# Fitting a two-helix minibinder to GrpE

A long strip of leucine, isoleucine and phenylalanine, bordered by charged residues, poses a chemical problem: a binder has to cover the greasy surface while accommodating the charges beside it. This site lies on the helices of GrpE, a co-chaperone, here from Flavobacteriales.

The target sequence: MKIDKSNIRRKKSSSVKSKGKSTTKGNSNSAKLKKELSDEKDKYVRLFAEFENFKKRTAKERLELFKTASSDVLSSLIPILDDYDRAIKQSDNIDINDEINGLKLIFNKFIEILKSNGLSETKTLKGDVFDAEIHEAITQIPSKKPDEKGKIIDIIDKGYQLGEKIIRYPKVVVAD

The starting minibinder, 63 residues long: SRAFRRALRKVLRRYQKIRAGFIEDADDLEGDEDEGDIMKKNFLLELIDIMSELIDFIESILS

This is the structural model for those sequences.
């Protein structure tokens, strides 16, 4: 223990303090003091471990508090991300110009702020098997291909997560 | 293009509504000494700033 190394060095440097109490009562007091020192060292080790566990627990609780406090803010911004994606899709059939490039640059700055606070897209892809635990089916479309039944054929809205917590399920079309 | 401008007007209306909500939420946190609330207020202020820049730019495109 780091504390034990510190105590050992002080004990080495304190030789003058112990020289004047060499009596029979002094020997009994020396044994008592050694036991008390050992008991205090044991108590300190236990308190140190308890304090380290408390610090770890407190740090984890503060991280979860920040995630909770920012989650509702991030969720409210997701419709903006959806609307931007749709607007940019309309521009793919139009001239790239300075206005569109300027808009994309400013919006990328916005996206980087969101990512730095833990926002990411879910990993859902076309062809994945639909799973109600991680996807939201908005409609089902008949498929003549039996191997497509129960699989995602289109992703209407992207899914988003904060760390591992899904804050908006991807909205998908499932083959029926 | 008409479709692009219509889509941008929808973006603008939603940005303005959400920014107004963030301003109200930040005002509600004024003077709050809780560390989580301070963190949330600072995040809201950062978002309000970048959203204002986006809104101003979109308005200039649509004007």

The structures and binding effects below may be plausible, but all are computed rather than measured. Each variant is built on the current lead and compared with it. Residues named here with numbers of 62 or higher are GrpE's, and the rest are the binder's.

## 1. What does lysine in place of Phe57 do?

Phe57, on the binder's second helix, rests against GrpE's Glu99, Gly102, Leu103 and Ile106. The mutation is computed to be favorable, and this variant becomes the current lead. Lysine has the same neighbors, so contacts alone do not explain the gain. Its polar tip may suit the surroundings of Glu99 better than a bare ring does.

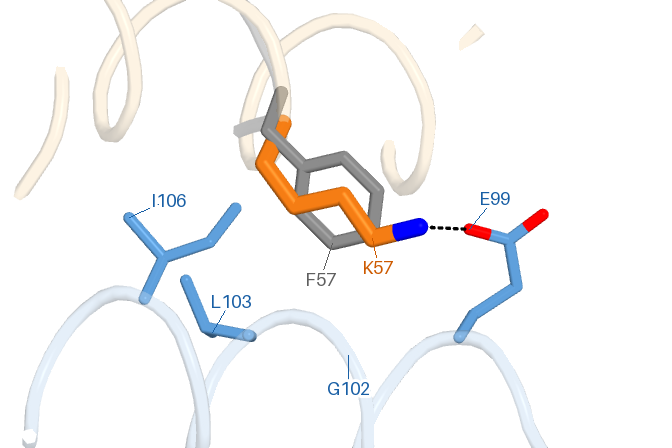
Lysine in place of Phe57, with the old side chain gray, the new one orange, and GrpE's Glu99, Gly102, Leu103 and Ile106 blue. Only one of the repeated predictions is pictured each time, with dashes for its possible hydrogen bonds; a bond that most other predictions lack is treated as absent in the text.

## 2. What about lysine in place of Val11 and tyrosine in place of Lys57?

Val11, on the first helix, touches Asp83, while Lys57 lies across the patch from Glu99 to Ile106. The pair is computed to be neutral and is not kept. Lys11 forms a salt bridge with Asp83, and Tyr57 hydrogen-bonds to the backbone of Asp98 and Glu99. Lost packing by Phe4 and Ala7 around GrpE's Ala87 may offset these additions.

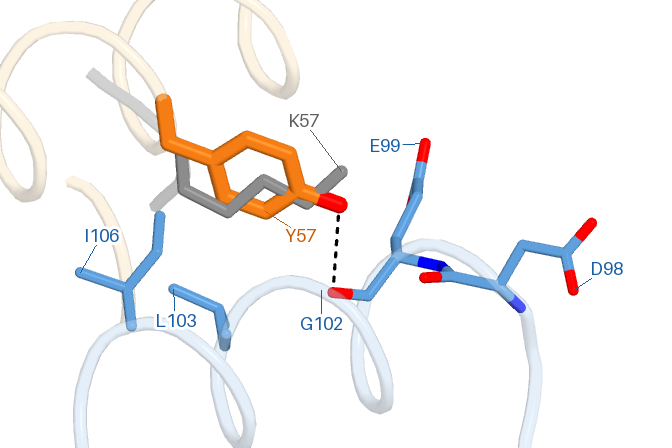
Tyrosine in place of Lys57, beside GrpE's Asp98, Glu99, Leu103 and Ile106.

## 3. How do tyrosine in place of Ala7 and phenylalanine in place of Lys40 fare?

Ala7 meets Ala87, and Lys40 lies along Ala69 and Val73 while pairing with Asp72. Predicted binding hardly changes, so the current lead stays. Tyr7 hydrogen-bonds to Asp83, and Phe40 keeps the packing without the salt bridge. Phe4 also loses part of its seat, so gains and losses may cancel.

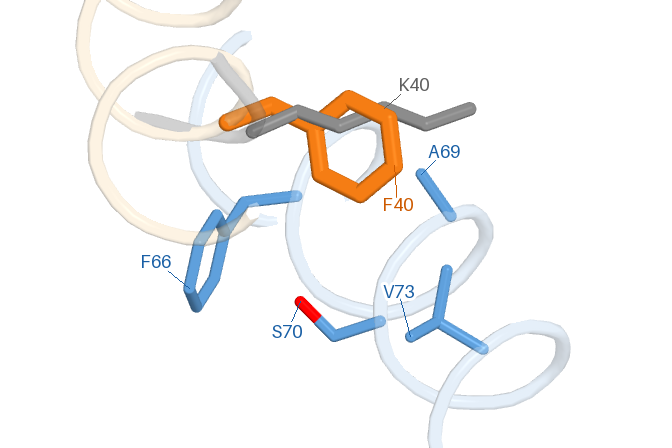
Phenylalanine in place of Lys40 near GrpE's Ala69 and Val73, with the old binder laid onto the new pose.

## 4. Do leucine in place of Phe4 and aspartate in place of Glu33 matter?

Phe4, early in the first helix, contacts Ala87, Ser91 and Ile100. Glu33 sits in the loop with no consistent partner. The result is computed to be about even, and neither mutation is retained. Leu4 reaches only Ile100 and Asp33 stays unengaged, which suggests that a smaller hydrophobic group can serve at position 4.

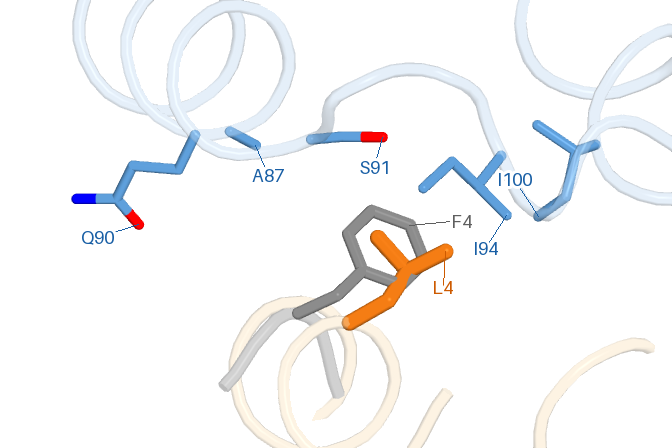
Leucine in place of Phe4, with GrpE's Ala87, Ser91 and Ile100.

## 5. What happens with arginine in place of Val11?

Val11 offers only a nonpolar contact to GrpE's acidic Asp83. This mutation is computed to be neutral too, leaving the current lead unchanged. Arg11 makes a salt bridge with Asp83 but also approaches the positive Arg86. That repulsion, along with lost packing at Ala87 and Ser91, may use up the benefit.

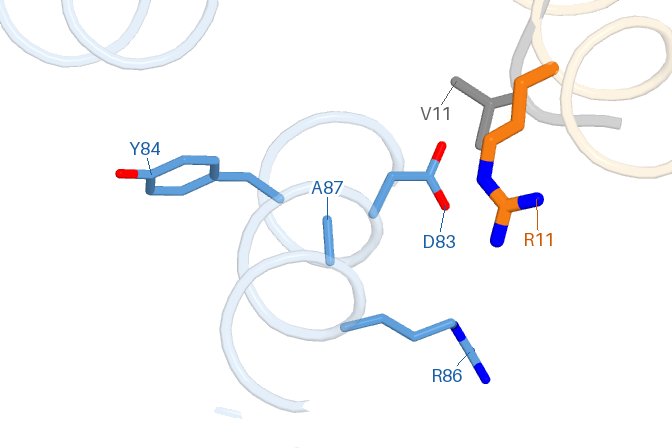
Arginine in place of Val11, among GrpE's Asp83, Tyr84, Arg86 and Ala87.

## 6. What comes of tryptophan in place of Phe4 and methionine in place of Lys40?

Phe4 covers Ala87, Ser91 and Ile100, while Lys40 meets Ala69, Val73 and Asp72. The computed effect is negligible, and the variant is set aside. Trp4 settles against Ile94 and Ile100, and Met40 trades the Asp72 salt bridge for contact with Phe66 and Ser70. These look like exchanges of similar value.

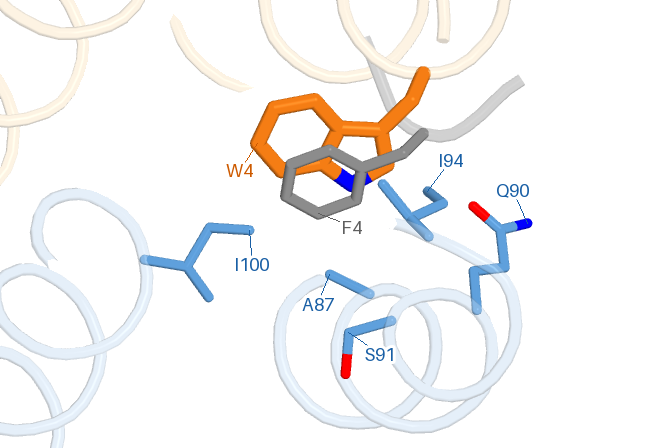
Tryptophan in place of Phe4, near GrpE's Ser91, Ile94 and Ile100.

## 7. How about arginine in place of Phe4, aspartate in place of Glu46 and leucine in place of Lys57?

Phe4 sits by Ile100, Glu46 leans on Ile113 from the second helix, and Lys57 reaches from Glu99 to Ile106. Together the mutations are computed to be strongly unfavorable and are dropped. Arg4 finds no lasting contact and Leu57 loses Glu99, although Asp46 still touches Ile113. The first helix may have lost a hydrophobic anchor, but no single cause is isolated.

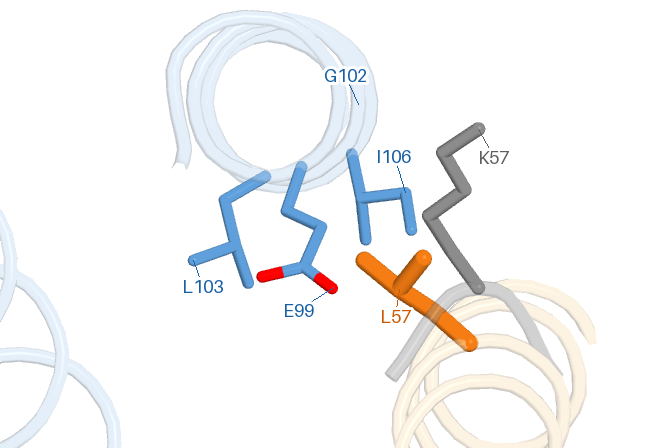
Leucine in place of Lys57, facing GrpE's Glu99, Gly102, Leu103 and Ile106.

## 8. What does histidine in place of Phe43 change?

Phe43, on the second helix, nestles among Phe66, Ser70, Val73, Leu74 and Asn117. Histidine is computed to be unfavorable and is not carried forward. It keeps Phe66 and hydrogen-bonds to Asn117 but lets go of the others. The new bond probably cannot repay the lost nonpolar packing.

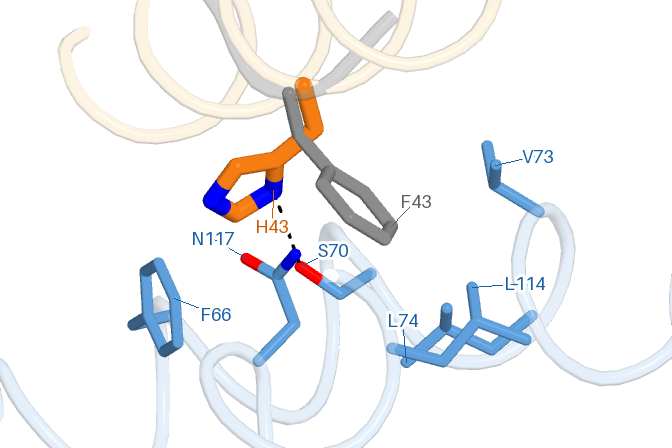
Histidine in place of Phe43, amid GrpE's Phe66, Val73, Leu74 and Asn117.

## 9. What follows from tyrosine in place of Phe4, methionine in place of Arg14 and isoleucine in place of Glu46?

Phe4 contacts Ala87, Ser91 and Ile100, Arg14 forms a salt bridge with Asp83, and Glu46 touches Ile113. The variant is computed to be very unfavorable, so the current lead stands. Tyr4 only grazes Ile100, Met14 merely brushes Pro79 and Asp83, and Ile46 stays on Ile113. A loosened first helix is a plausible cause, though the mutations cannot be separated.

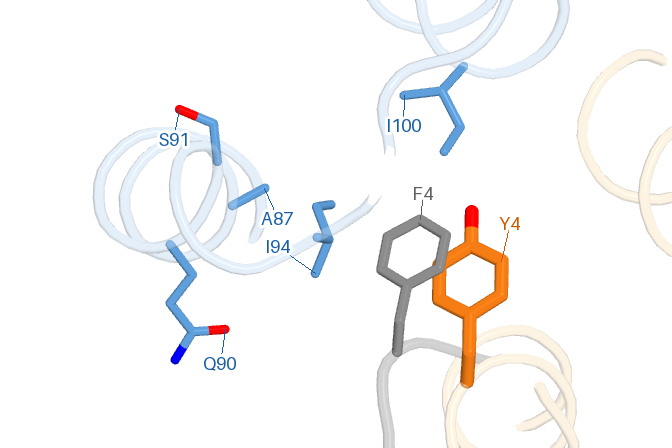
Tyrosine in place of Phe4, alongside GrpE's Ala87, Ser91 and Ile100.

## 10. What about isoleucine in place of Leu44, with leucine in place of both Glu46 and Lys57?

These second-helix residues meet Val73, Ile113 and the Glu99 patch, respectively. Computed to be markedly unfavorable, the combination is discarded. Ile44 and Leu46 keep their partners, but Leu57 holds only Ile106, and the binder's Glu53 loses its salt bridge to Lys109. Leu57 also appears in variant 7, which makes it a suspect without proving the case.

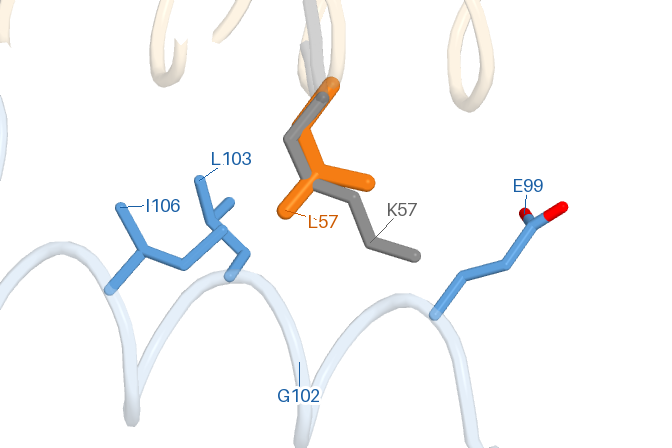
Leucine in place of Lys57, shown with GrpE's Glu99, Leu103 and Ile106.

## 11. How do lysine in place of Arg14, valine in place of Phe22 and arginine in place of Phe43 fare?

Arg14 pairs with Asp83, Phe22 covers Val73 and Leu77, and Phe43 fills the space by Leu74. This set is computed to be strongly unfavorable and is not kept. Lys14 preserves the salt bridge, but Val22 loses Leu77 and Arg43 touches only Phe66. Stripping cover from this greasy stretch is the likely cost.

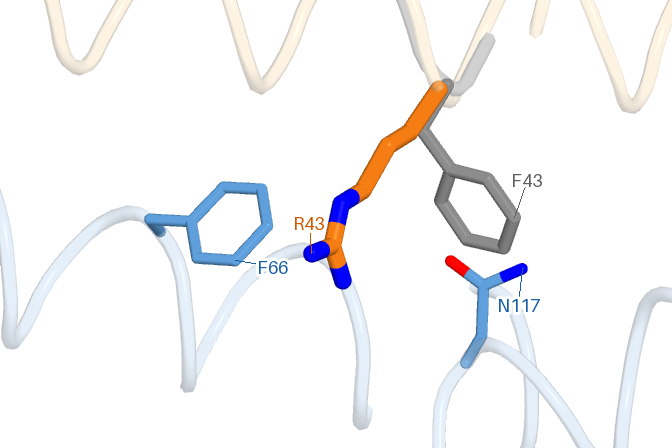
Arginine in place of Phe43 near GrpE's Phe66 and Asn117, with the old binder laid onto the new pose.

## 12. What do valine in place of Ser1 and asparagine in place of Phe43 do?

Ser1, at the binder's tip, touches Ile94, while Phe43's partners include Val73 and Leu74. The pair is computed to be unfavorable by a wide margin and is dropped. Val1 keeps its contact, whereas Asn43 scarcely reaches Phe66 and Asn117. As with histidine, a polar side chain seems poorly matched to position 43.

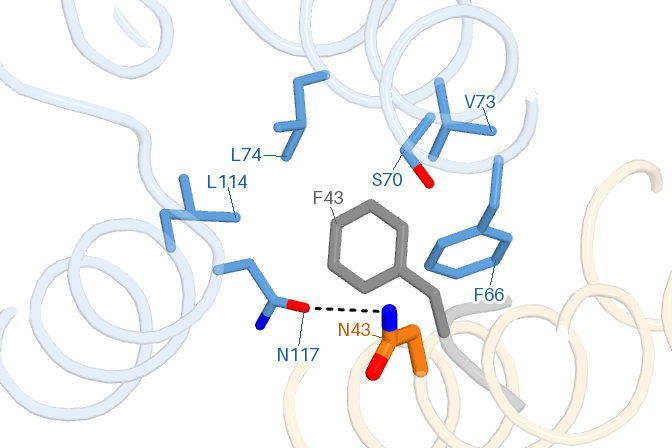
Asparagine in place of Phe43, with GrpE's Phe66, Val73, Leu74 and Asn117.

## 13. What happens with histidine in place of Leu47?

Leu47, midway along the second helix, lies against GrpE's Leu77. This single mutation is computed to be highly unfavorable, so leucine stays. His47 still touches Leu77 and adds a hydrogen bond to Asn117, while Glu46 slips off Ile113. Burying a polar ring probably costs more than that bond returns.

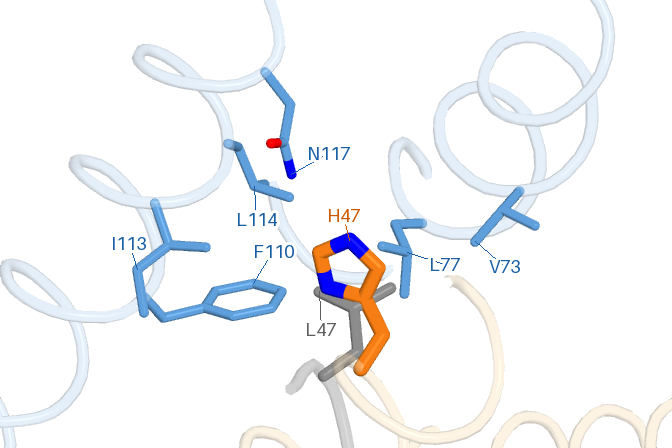
Histidine in place of Leu47, among GrpE's Leu77, Phe110, Ile113 and Asn117.

## 14. What comes of isoleucine in place of Leu44, valine in place of Glu46 and isoleucine in place of Met51?

Leu44 meets Val73, Glu46 meets Ile113, and Met51 only skims Leu77, Ile80 and Phe110. The trio is computed to be favorable and joins Lys57 in the current lead. Ile51 now rests against Phe110, while Ile44 and Val46 keep the same partners. Firmer packing at position 51 is a reasonable explanation, but the credit belongs to the set.

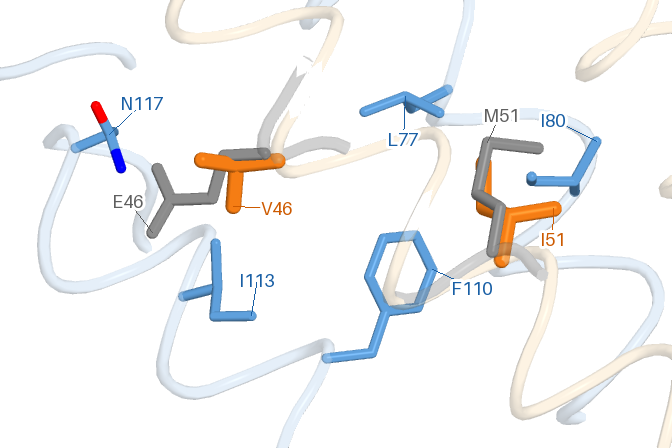
Isoleucine in place of Met51 and valine in place of Glu46, with GrpE's Leu77, Ile80, Phe110 and Ile113.

## 15. How about lysine in place of Ile18, leucine in place of Phe43 and methionine in place of Glu53?

Ile18 covers Leu77 and Ile80, Phe43 contacts Ser70, Val73, Leu74 and Asn117, and Glu53 pairs with Lys109. The variant is computed to be severely unfavorable and is rejected. Its modelled placement is too uncertain to show new contacts. On chemical grounds, a charge facing the hydrophobic strip and the removal of a salt bridge could both hurt.

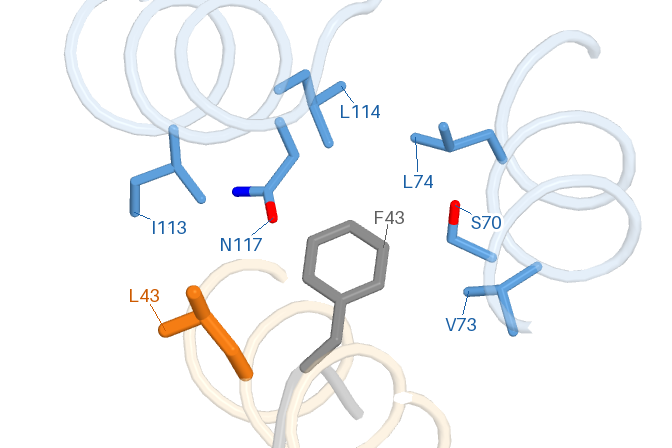
Leucine in place of Phe43 near GrpE's Val73, Leu74 and Asn117, with the variant laid onto the earlier design's pose.

## 16. What do glutamine in place of Glu35 and leucine in place of Phe43 do?

Glu35, at the start of the second helix, pairs with Arg62 and touches Leu65. Phe43 meets Ser70, Val73, Leu74 and Asn117. The pair is computed to be favorable, and both mutations are kept. Gln35 has no persistent partner and Leu43 retains just Leu74 and Asn117, so their contacts do not explain the gain. Leucine appears acceptable here, which points to the other mutations in variant 15.

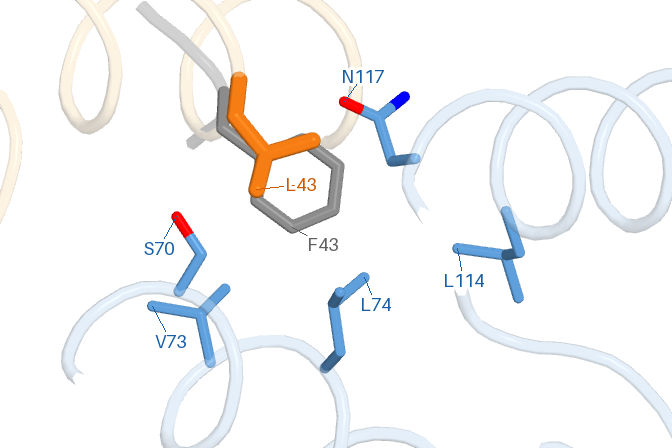
Leucine in place of Phe43, beside GrpE's Ser70, Val73, Leu74 and Asn117.

## What GrpE wants from a binder

Variant 16 is the best overall, with predicted binding far more favorable than at the start. It carries Gln35, Leu43, Ile44, Val46, Ile51 and Lys57, and its interface is modelled with confidence.

Its sequence: SRAFRRALRKVLRRYQKIRAGFIEDADDLEGDEDQGDIMKKNLILVLIDIISELIDKIESILS

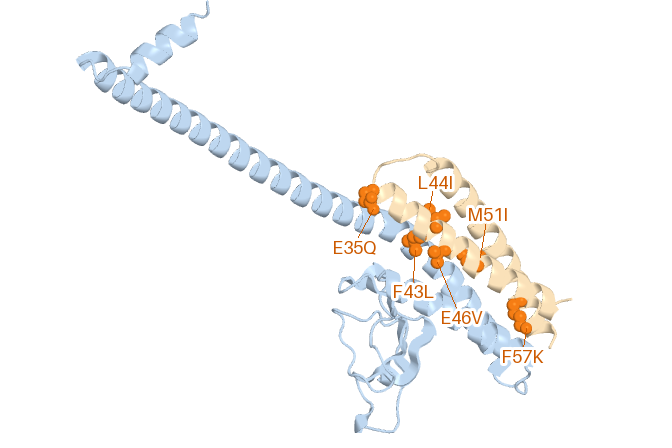
The final complex, with GrpE pale blue, the binder pale orange and the side chains that differ from the start as orange spheres.

The predictions favor a continuous hydrophobic face. On the binder's first helix, Phe4 covers the area around GrpE's Ile100, with leucine or tryptophan apparently tolerated, while Ile18 and Phe22 cover Ile80, Leu77 and Val73. On the second, aliphatic residues at 43, 44, 46, 47, 50, 51 and 54 meet the surface that includes Leu74, Leu77, Phe110 and Ile113.

At the edges, they favor complementary charges: Arg14 with GrpE's Asp83, Asp34 with Arg62, Glu53 with Lys109, and Lys57 with Glu99. Position 57 seems to suit a long side chain with a polar end.

The predictions argue against polar residues at 43 and 47, even when these gain a hydrogen bond. Less certainly, since the evidence comes from combined mutations, they disfavor arginine or tyrosine at 4, lysine at 18 and leucine at 57.